The target was a dinitrogenase iron-molybdenum cofactor biosynthesis domain-containing protein from Desulfosporosinus.

Target sequence: MVIAIASIGGEISPHFGHSDGCMIYSLANQELTVNEFVNNPLARIKQGLFRQNHGKDNCSCRFFAEFLLHEIQFDVLVTGHIGDAASQLLSRRGVEVIANTKGNISDYLREYISKKGLTCPAFALS

Starting nanobody, numbered sequentially along the chain, as is the target: QVQLQESGGGLVQAGGSLRLSCAASGSILSDYSVGWYRQAPGKQREFVAISNDEGGLEAGSVKGRFTISRDNAKNTVYLQMNSLEPEDTAVYYCNVARERTIYWGQGTQVTVSA

Backbone model:
């Protein structure tokens, strides 16, 4: 199982489309390991192009979701807010979307591992 | 099974133009986005552009010079490349993410001479 976590500064990104990118984790044999980081090509888009998202325009979320599907195969997305169009797209492609999540990524993963009864070597989280 | 075929590459002088095509099997463009990537020798693969039913987005490094477009009736995506520079020399690939699999074409060579 492959888990993507939308990230900004070591935190779960409050908004999927404005994240720096996604941390990618693999869960196999009840062990969670870090794989890579996938940069968001829309991060720091010049203000005149995407800065003024009026809350109903999910363009940056949709394009980042499309981009991520072209970069890697993943099963779960963990993020803060995500627009309906991007969420529906990912769900149709078989991705479970865990939205409206916040906090430190390492703390979230420790709680996720604990609730699922999984094991994680301390070095896999660093 | 998805099959992708790029075409339109070749040798061009700096400042010139090329139009790349990505022909896809079946009627997949109505439901799926298509990406363009490039890889120069000794470098990592680089995102160039992506097209979906809402429009296109070009990478910052090529914005204003490259334009992605699509023709759903022909099941084809285009990359119009203007004001080409020697740094644009690479193999250009298209891809489609369908279900949980990423399908790549074989690539087309673009060479831009000074």

Binding was never measured; all structures and outcomes described here were computed predictions.

The first step put glutamine in place of Asp31 in the binder's CDR1 and, in CDR2, isoleucine in place of Asp53 and aspartate in place of Gly55. Carrying these substitutions, the binder was predicted to attach about as firmly as before. Position 31 lost its backbone hydrogen bond to target Arg93, and position 53 its salt bridge to target Arg62. Meanwhile, binder Asp55 settled against target Phe63, and binder Ile102 against target Gln73. Gains and losses may have cancelled, and the starting design remained the running best.

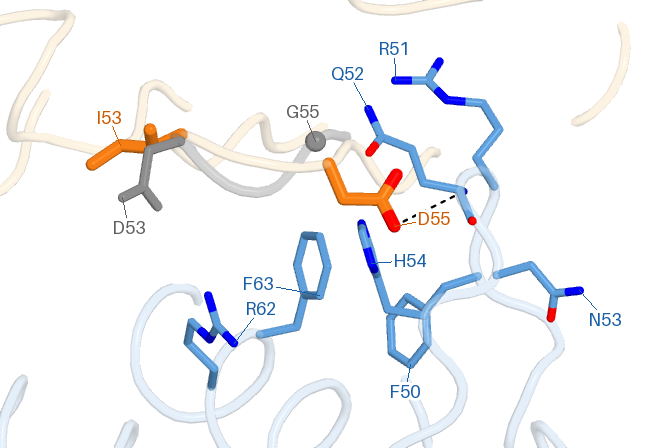
Aspartate in place of Gly55 and isoleucine in place of Asp53 near target Arg62 and Phe63, with old side chains gray, new ones orange and target residues blue. Dashes in these pictures mark polar contacts in a single prediction; the text counts only contacts that most of the models share.

Next came serine in place of Gly35 in CDR1, with proline in place of Ala97 and glutamate in place of Arg98 in CDR3. This variant gave a predicted gain in affinity. Gly35 had only grazed target His70, whereas serine lay against it and formed a hydrogen bond, as suits a small hydroxyl beside an imidazole ring. Proline retained alanine's contacts with target Leu69 and His70 but not its backbone hydrogen bond to Arg93, and position 98 made no lasting contact in either form. The serine was a plausible, though unisolated, source of the gain. All three substitutions entered the running best.

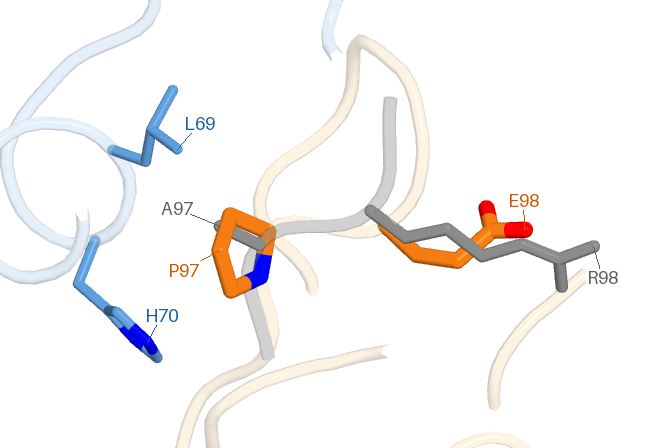
Proline in place of Ala97 and glutamate in place of Arg98, shown with target Leu69 and His70.

With valine in place of Ser33 and alanine in place of Ser35 in CDR1, and serine in place of Thr101 in CDR3, the binder was expected to hold the target far less tightly than the running best. No reliable pose emerged. Both CDR1 serines had hydrogen-bonded to target His70, and Ser33 also to target Glu66, while Thr101 had been peripheral. Removing hydroxyls from this polar patch was the likelier cause.

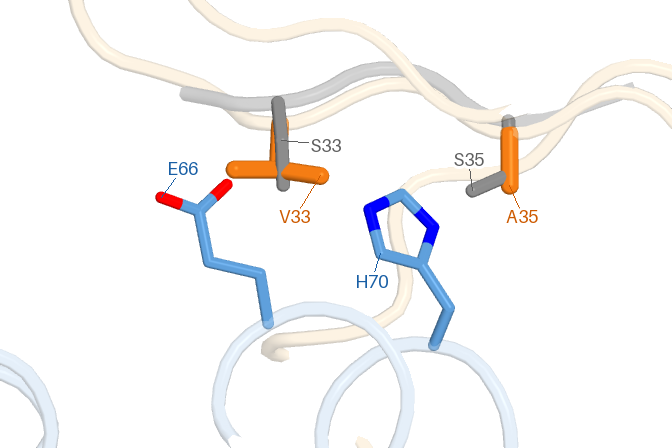
Valine in place of Ser33 and alanine in place of Ser35, overlaid on the earlier pose with target Glu66 and His70.

The following step concerned glutamate in place of Gly55 in CDR2 and tyrosine in place of Pro97 in CDR3: predicted binding worsened sharply. The binder could not be placed with confidence. Pro97 had rested on target Leu69 and His70, where alanine had also fitted, so a large aromatic ring may have lacked room. Position 55 had earlier accepted an acid, although the glutamate could not be cleared of blame.

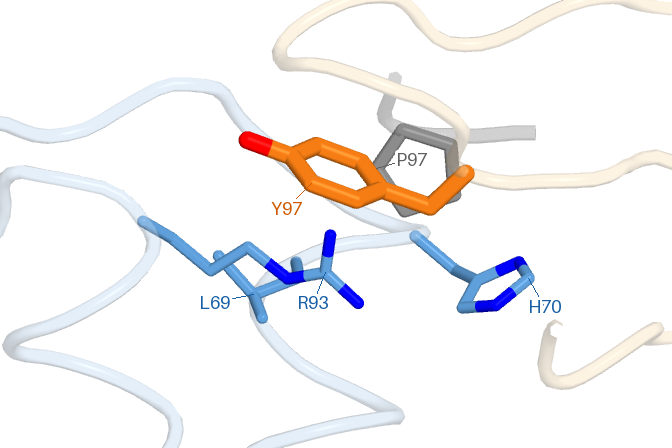
Tyrosine in place of Pro97, shown with target Leu69, His70 and Arg93.

Following the introduction of phenylalanine in place of Asn52 and threonine in place of Gly56 in CDR2, and glycine in place of Glu99 in CDR3, the target was predicted to be bound better than by the running best. Phenylalanine gave up asparagine's hydrogen bond to target Glu66 but lay across Arg62, Phe63 and Glu66 on the target helix. Covering the target's aromatic ring with another may have outweighed that loss, since Thr56 and Gly99 made only glancing contacts. A backbone hydrogen bond to target Arg93 shifted from binder Asp31 to Pro97. The variant became the running best.

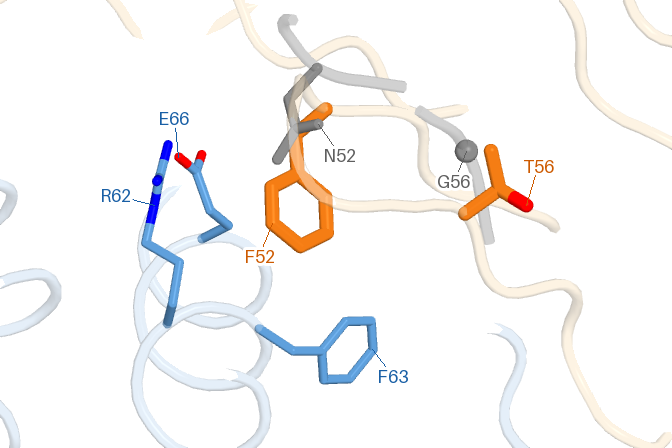
Phenylalanine in place of Asn52 and threonine in place of Gly56, shown with target Arg62, Phe63 and Glu66.

Carrying methionine in place of Phe52 and tyrosine in place of Glu54, both in CDR2, the binder was predicted to attach with roughly equal firmness. Methionine kept nonpolar contact with target Phe63 and reached target Phe50. Tyrosine forfeited the salt bridge to target Arg62, but leaned on target Phe50, Cys59 and Arg62 and hydrogen-bonded to the target backbone at Asn53, Arg62 and Phe63. The salt bridge thus seemed replaceable when other contacts compensated. The running best was unchanged.

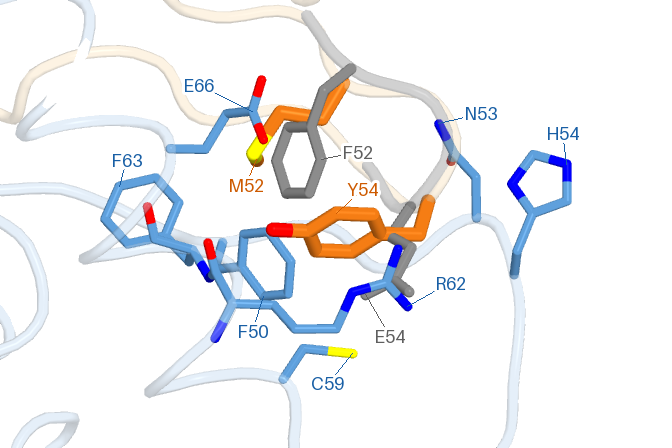
Tyrosine in place of Glu54 and methionine in place of Phe52, shown with target Phe50, Cys59, Arg62, Phe63 and Glu66.

Another variant had lysine in place of Phe52 and proline in place of Leu57 in CDR2, with serine in place of Gly99 in CDR3. Predicted affinity fell steeply, and the pose was uncertain. Leu57 had sat among target Ile45, Phe50 and Phe63, while Gly99 had scarcely met the target. Lysine may have brought a charge onto a hydrophobic surface, and proline may have distorted the backbone while covering less of that surface.

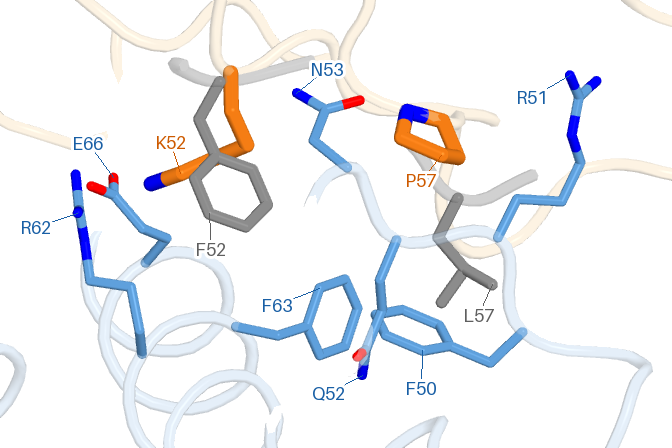
Lysine in place of Phe52 and proline in place of Leu57, overlaid on the earlier pose with target Phe50, Arg62, Phe63 and Glu66.

Taken together, asparagine in place of Ile50 in CDR2, and arginine in place of Gly99 and tyrosine in place of Arg100 in CDR3, were expected to bind the target much less tightly than the running best. No dependable complex was obtained. Ile50 had contacted target Phe63, Glu66 and His70, and Arg100 had formed a salt bridge with target Asp75 and a hydrogen bond to the backbone of target Phe74. Tyrosine could not supply that charge, and the new Arg99 may have been repelled by target Arg93.

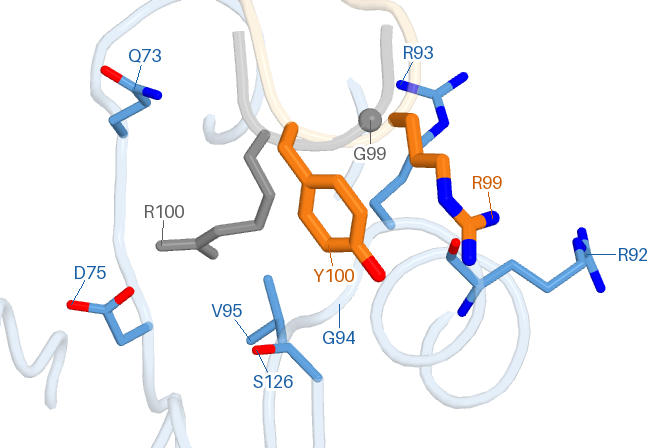
Tyrosine in place of Arg100 and arginine in place of Gly99, overlaid on the earlier pose with target Gln73, Asp75 and Arg93.

For lysine in place of Glu54 in CDR2 and alanine in place of Asn95 in CDR3, the consequence was far weaker predicted binding. Lysine lost the salt bridge to target Arg62 and, unlike the earlier tyrosine, gained nothing in exchange. Alanine lost asparagine's hydrogen bonds to the side chain and backbone of target His70. Either loss could have contributed.

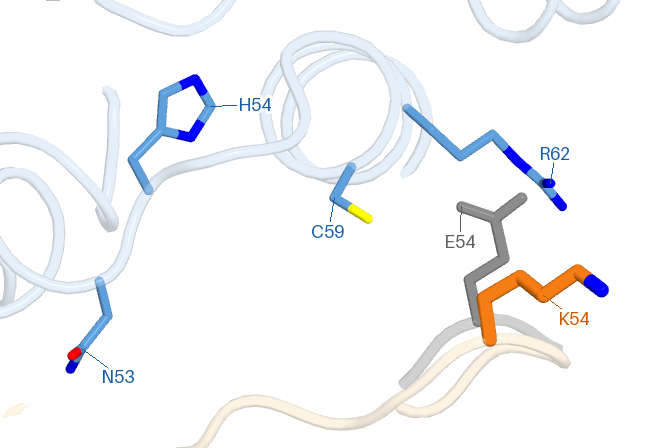
Lysine in place of Glu54, shown with target Asn53, His54, Cys59 and Arg62.

With glycine in place of Ile50 and aspartate in place of Glu54, both in CDR2, the target was predicted to be bound better than by the running best. Glycine gave up isoleucine's contacts, and the pose shifted. The shorter acid kept the salt bridge to target Arg62 and met Phe63, although it lay near the like-charged Glu66. Binder Phe52 traded target Arg62 for Phe67, and binder Ser33 lost its bond to target Glu66. In the framework, Phe47 reached target Phe50 and Tyr37 bonded to the backbone of target His70. Removing bulk may have let the aromatic surfaces seat more closely. Both substitutions were carried forward.

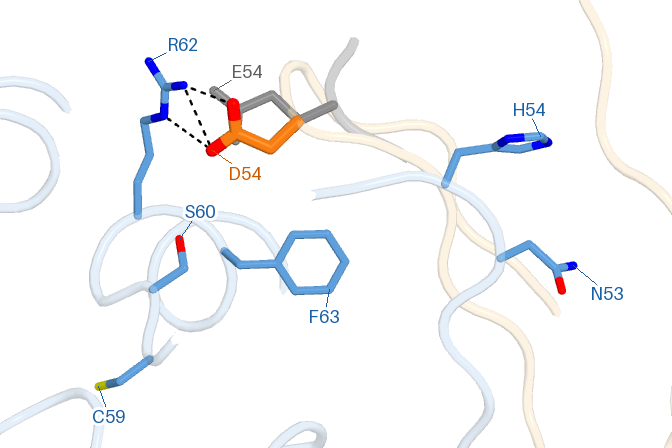
Aspartate in place of Glu54, shown with target Asn53, Arg62 and Phe63.

Carrying alanine in place of Glu58 and proline in place of Ala59 at the end of CDR2, the binder was predicted to attach less firmly. Position 58 kept its backbone pairing with Arg51 in the target strand, but lost the salt bridge to that residue and the hydrogen bond to target Asn53. Proline's added contact with target Phe50 apparently did not compensate, and the running best stood.

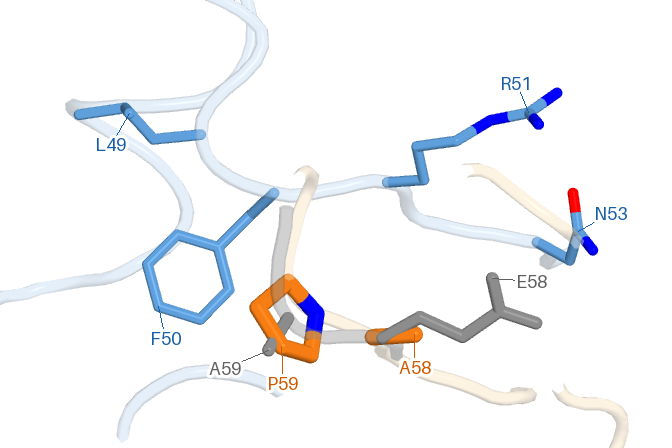
Alanine in place of Glu58 and proline in place of Ala59, shown with target Leu49, Phe50, Arg51 and Asn53.

The variant with arginine in place of Phe52 and tyrosine in place of Leu57 in CDR2, and glutamine in place of Gly99 in CDR3, showed a large predicted loss of affinity. Its placement was unreliable. Phe52 and Leu57 had jointly covered target Phe63 and Phe67, with Leu57 also touching target Pro41 and Phe50. A charge at position 52, as with lysine earlier, or a bulkier ring at 57 may have disrupted this hydrophobic cluster.

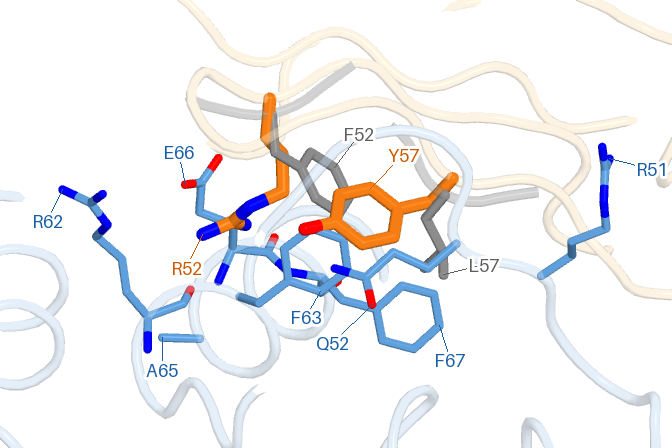
Arginine in place of Phe52 and tyrosine in place of Leu57, overlaid on the earlier pose with target Phe63, Glu66 and Phe67.

Methionine in place of Phe52 and serine in place of Asp54 in CDR2, combined with phenylalanine in place of Arg100 in CDR3, were expected to give far looser binding than the running best. No convincing pose was found. Methionine had been tolerated before the pose shifted, so suspicion fell more on the simultaneous removal of the charges paired with target Arg62 and Asp75.

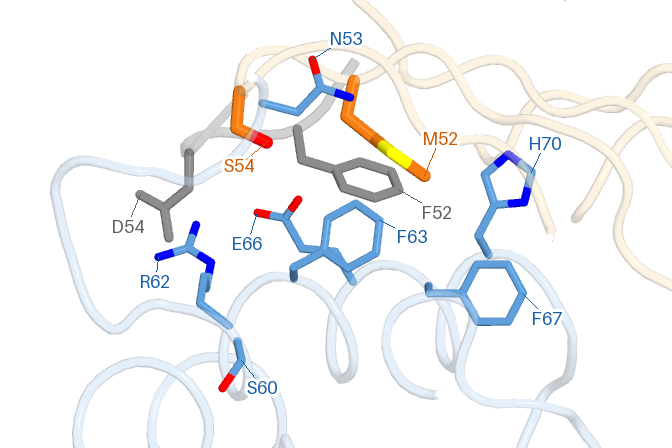
Serine in place of Asp54 and methionine in place of Phe52, shown with target Arg62, Phe63, Glu66, Phe67 and His70.

A further step examined glycine in place of Ser35 in CDR1 and serine in place of Asn95 in CDR3: predicted binding deteriorated greatly. The pose was left undetermined. Both original side chains had hydrogen-bonded to target His70. Glycine offered no hydroxyl, and serine was probably too short to reach both the histidine's ring and its backbone as asparagine had.

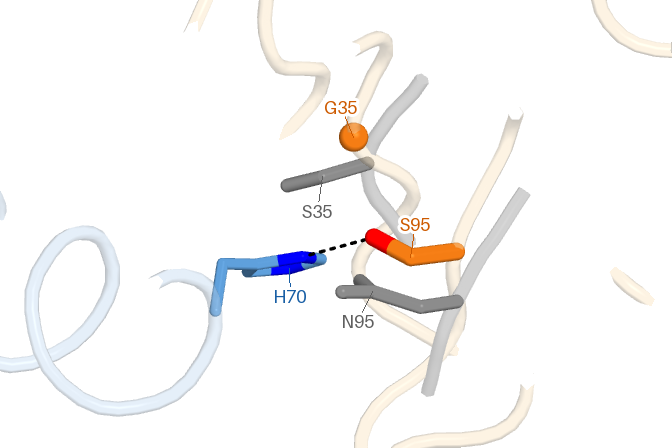
Serine in place of Asn95 and glycine in place of Ser35, shown with target His70.

Following the placement of histidine in place of Arg100 and asparagine in place of Thr101 in CDR3, the target was predicted to be bound much worse than by the running best. No trustworthy pose resulted. Thr101 had only brushed target Gln73, whereas Arg100 had paired with target Asp75 and bonded to the backbone of target Gly94. Histidine, shorter and mostly neutral, probably could not do the same, consistent with the tyrosine and phenylalanine variants.

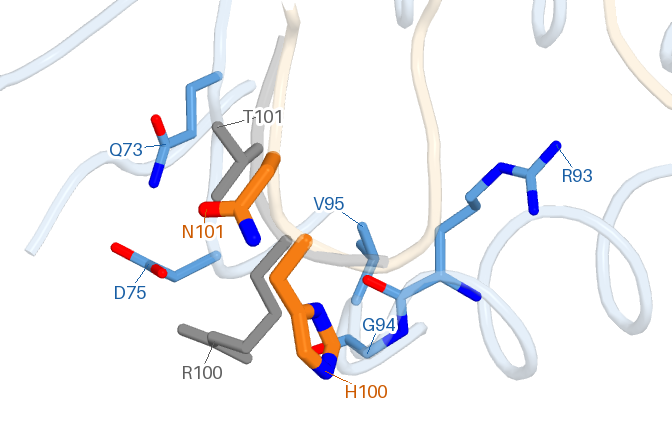
Histidine in place of Arg100 and asparagine in place of Thr101, overlaid on the earlier pose with target Gln73, Asp75 and Gly94.

Carrying glycine in place of Ser35 in CDR1, with isoleucine in place of Phe52 and leucine in place of Glu58 in CDR2, the binder was predicted to attach far less firmly. Positions 35 and 52 both lost their hold on target His70, and the hydrogen bond from binder Ser33 switched from that histidine to target Glu66. Leucine preserved backbone pairing with target Arg51 but lost the salt bridge and the bond to target Asn53. The decline probably reflected these losses together.

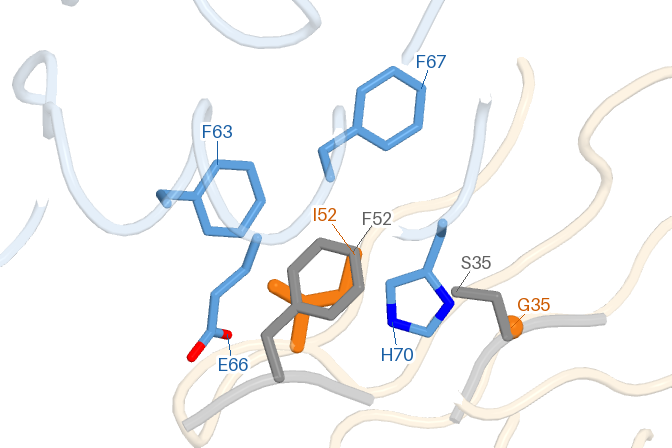
Isoleucine in place of Phe52 and glycine in place of Ser35, shown with target Phe63, Glu66, Phe67 and His70.

The best design overall was the one obtained with glycine in place of Ile50 and aspartate in place of Glu54, which also retained Ser35, Phe52, Thr56, Pro97, Glu98 and Gly99. It was predicted to bind far better than the starting nanobody, with a confidently modelled interface.

Final sequence: QVQLQESGGGLVQAGGSLRLSCAASGSILSDYSVSWYRQAPGKQREFVAGSFDDGTLEAGSVKGRFTISRDNAKNTVYLQMNSLEPEDTAVYYCNVPEGRTIYWGQGTQVTVSA

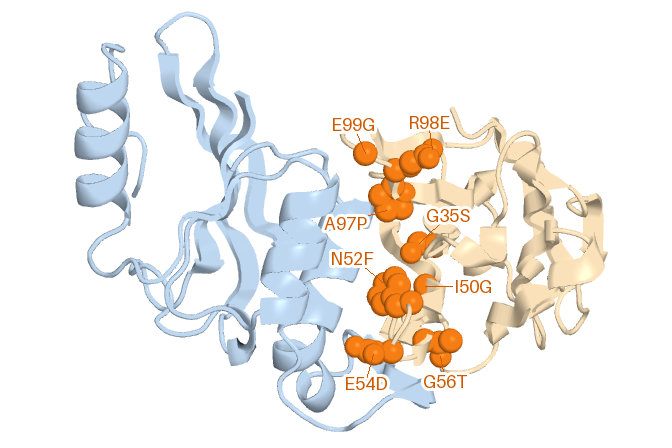
The whole final complex, with the target pale blue, the binder pale orange and side chains that differ from the start as orange spheres.

Although no substitution was tested alone, the predictions favored a binder that surrounded target His70 with hydrogen-bonding side chains, namely Ser33, Ser35, Tyr37 and Asn95, with a compact residue at 97. They favored hydrophobic cover for target Phe50, Phe63 and Phe67 from binder Phe47, Phe52 and Leu57, with glycine at 50 apparently leaving room. Around this core, they favored binder Arg100 opposite target Asp75, Glu58 opposite target Arg51, and an acid or a well-connected tyrosine at 54 opposite target Arg62, while the binder backbone at 56, 58 and 60 paired along the target strand. They disfavored variants that stripped polar groups from around target His70, placed positive charge at binder positions 52 or 54, put tyrosine at 57 or 97 or proline at 57, or replaced Glu58 or Arg100.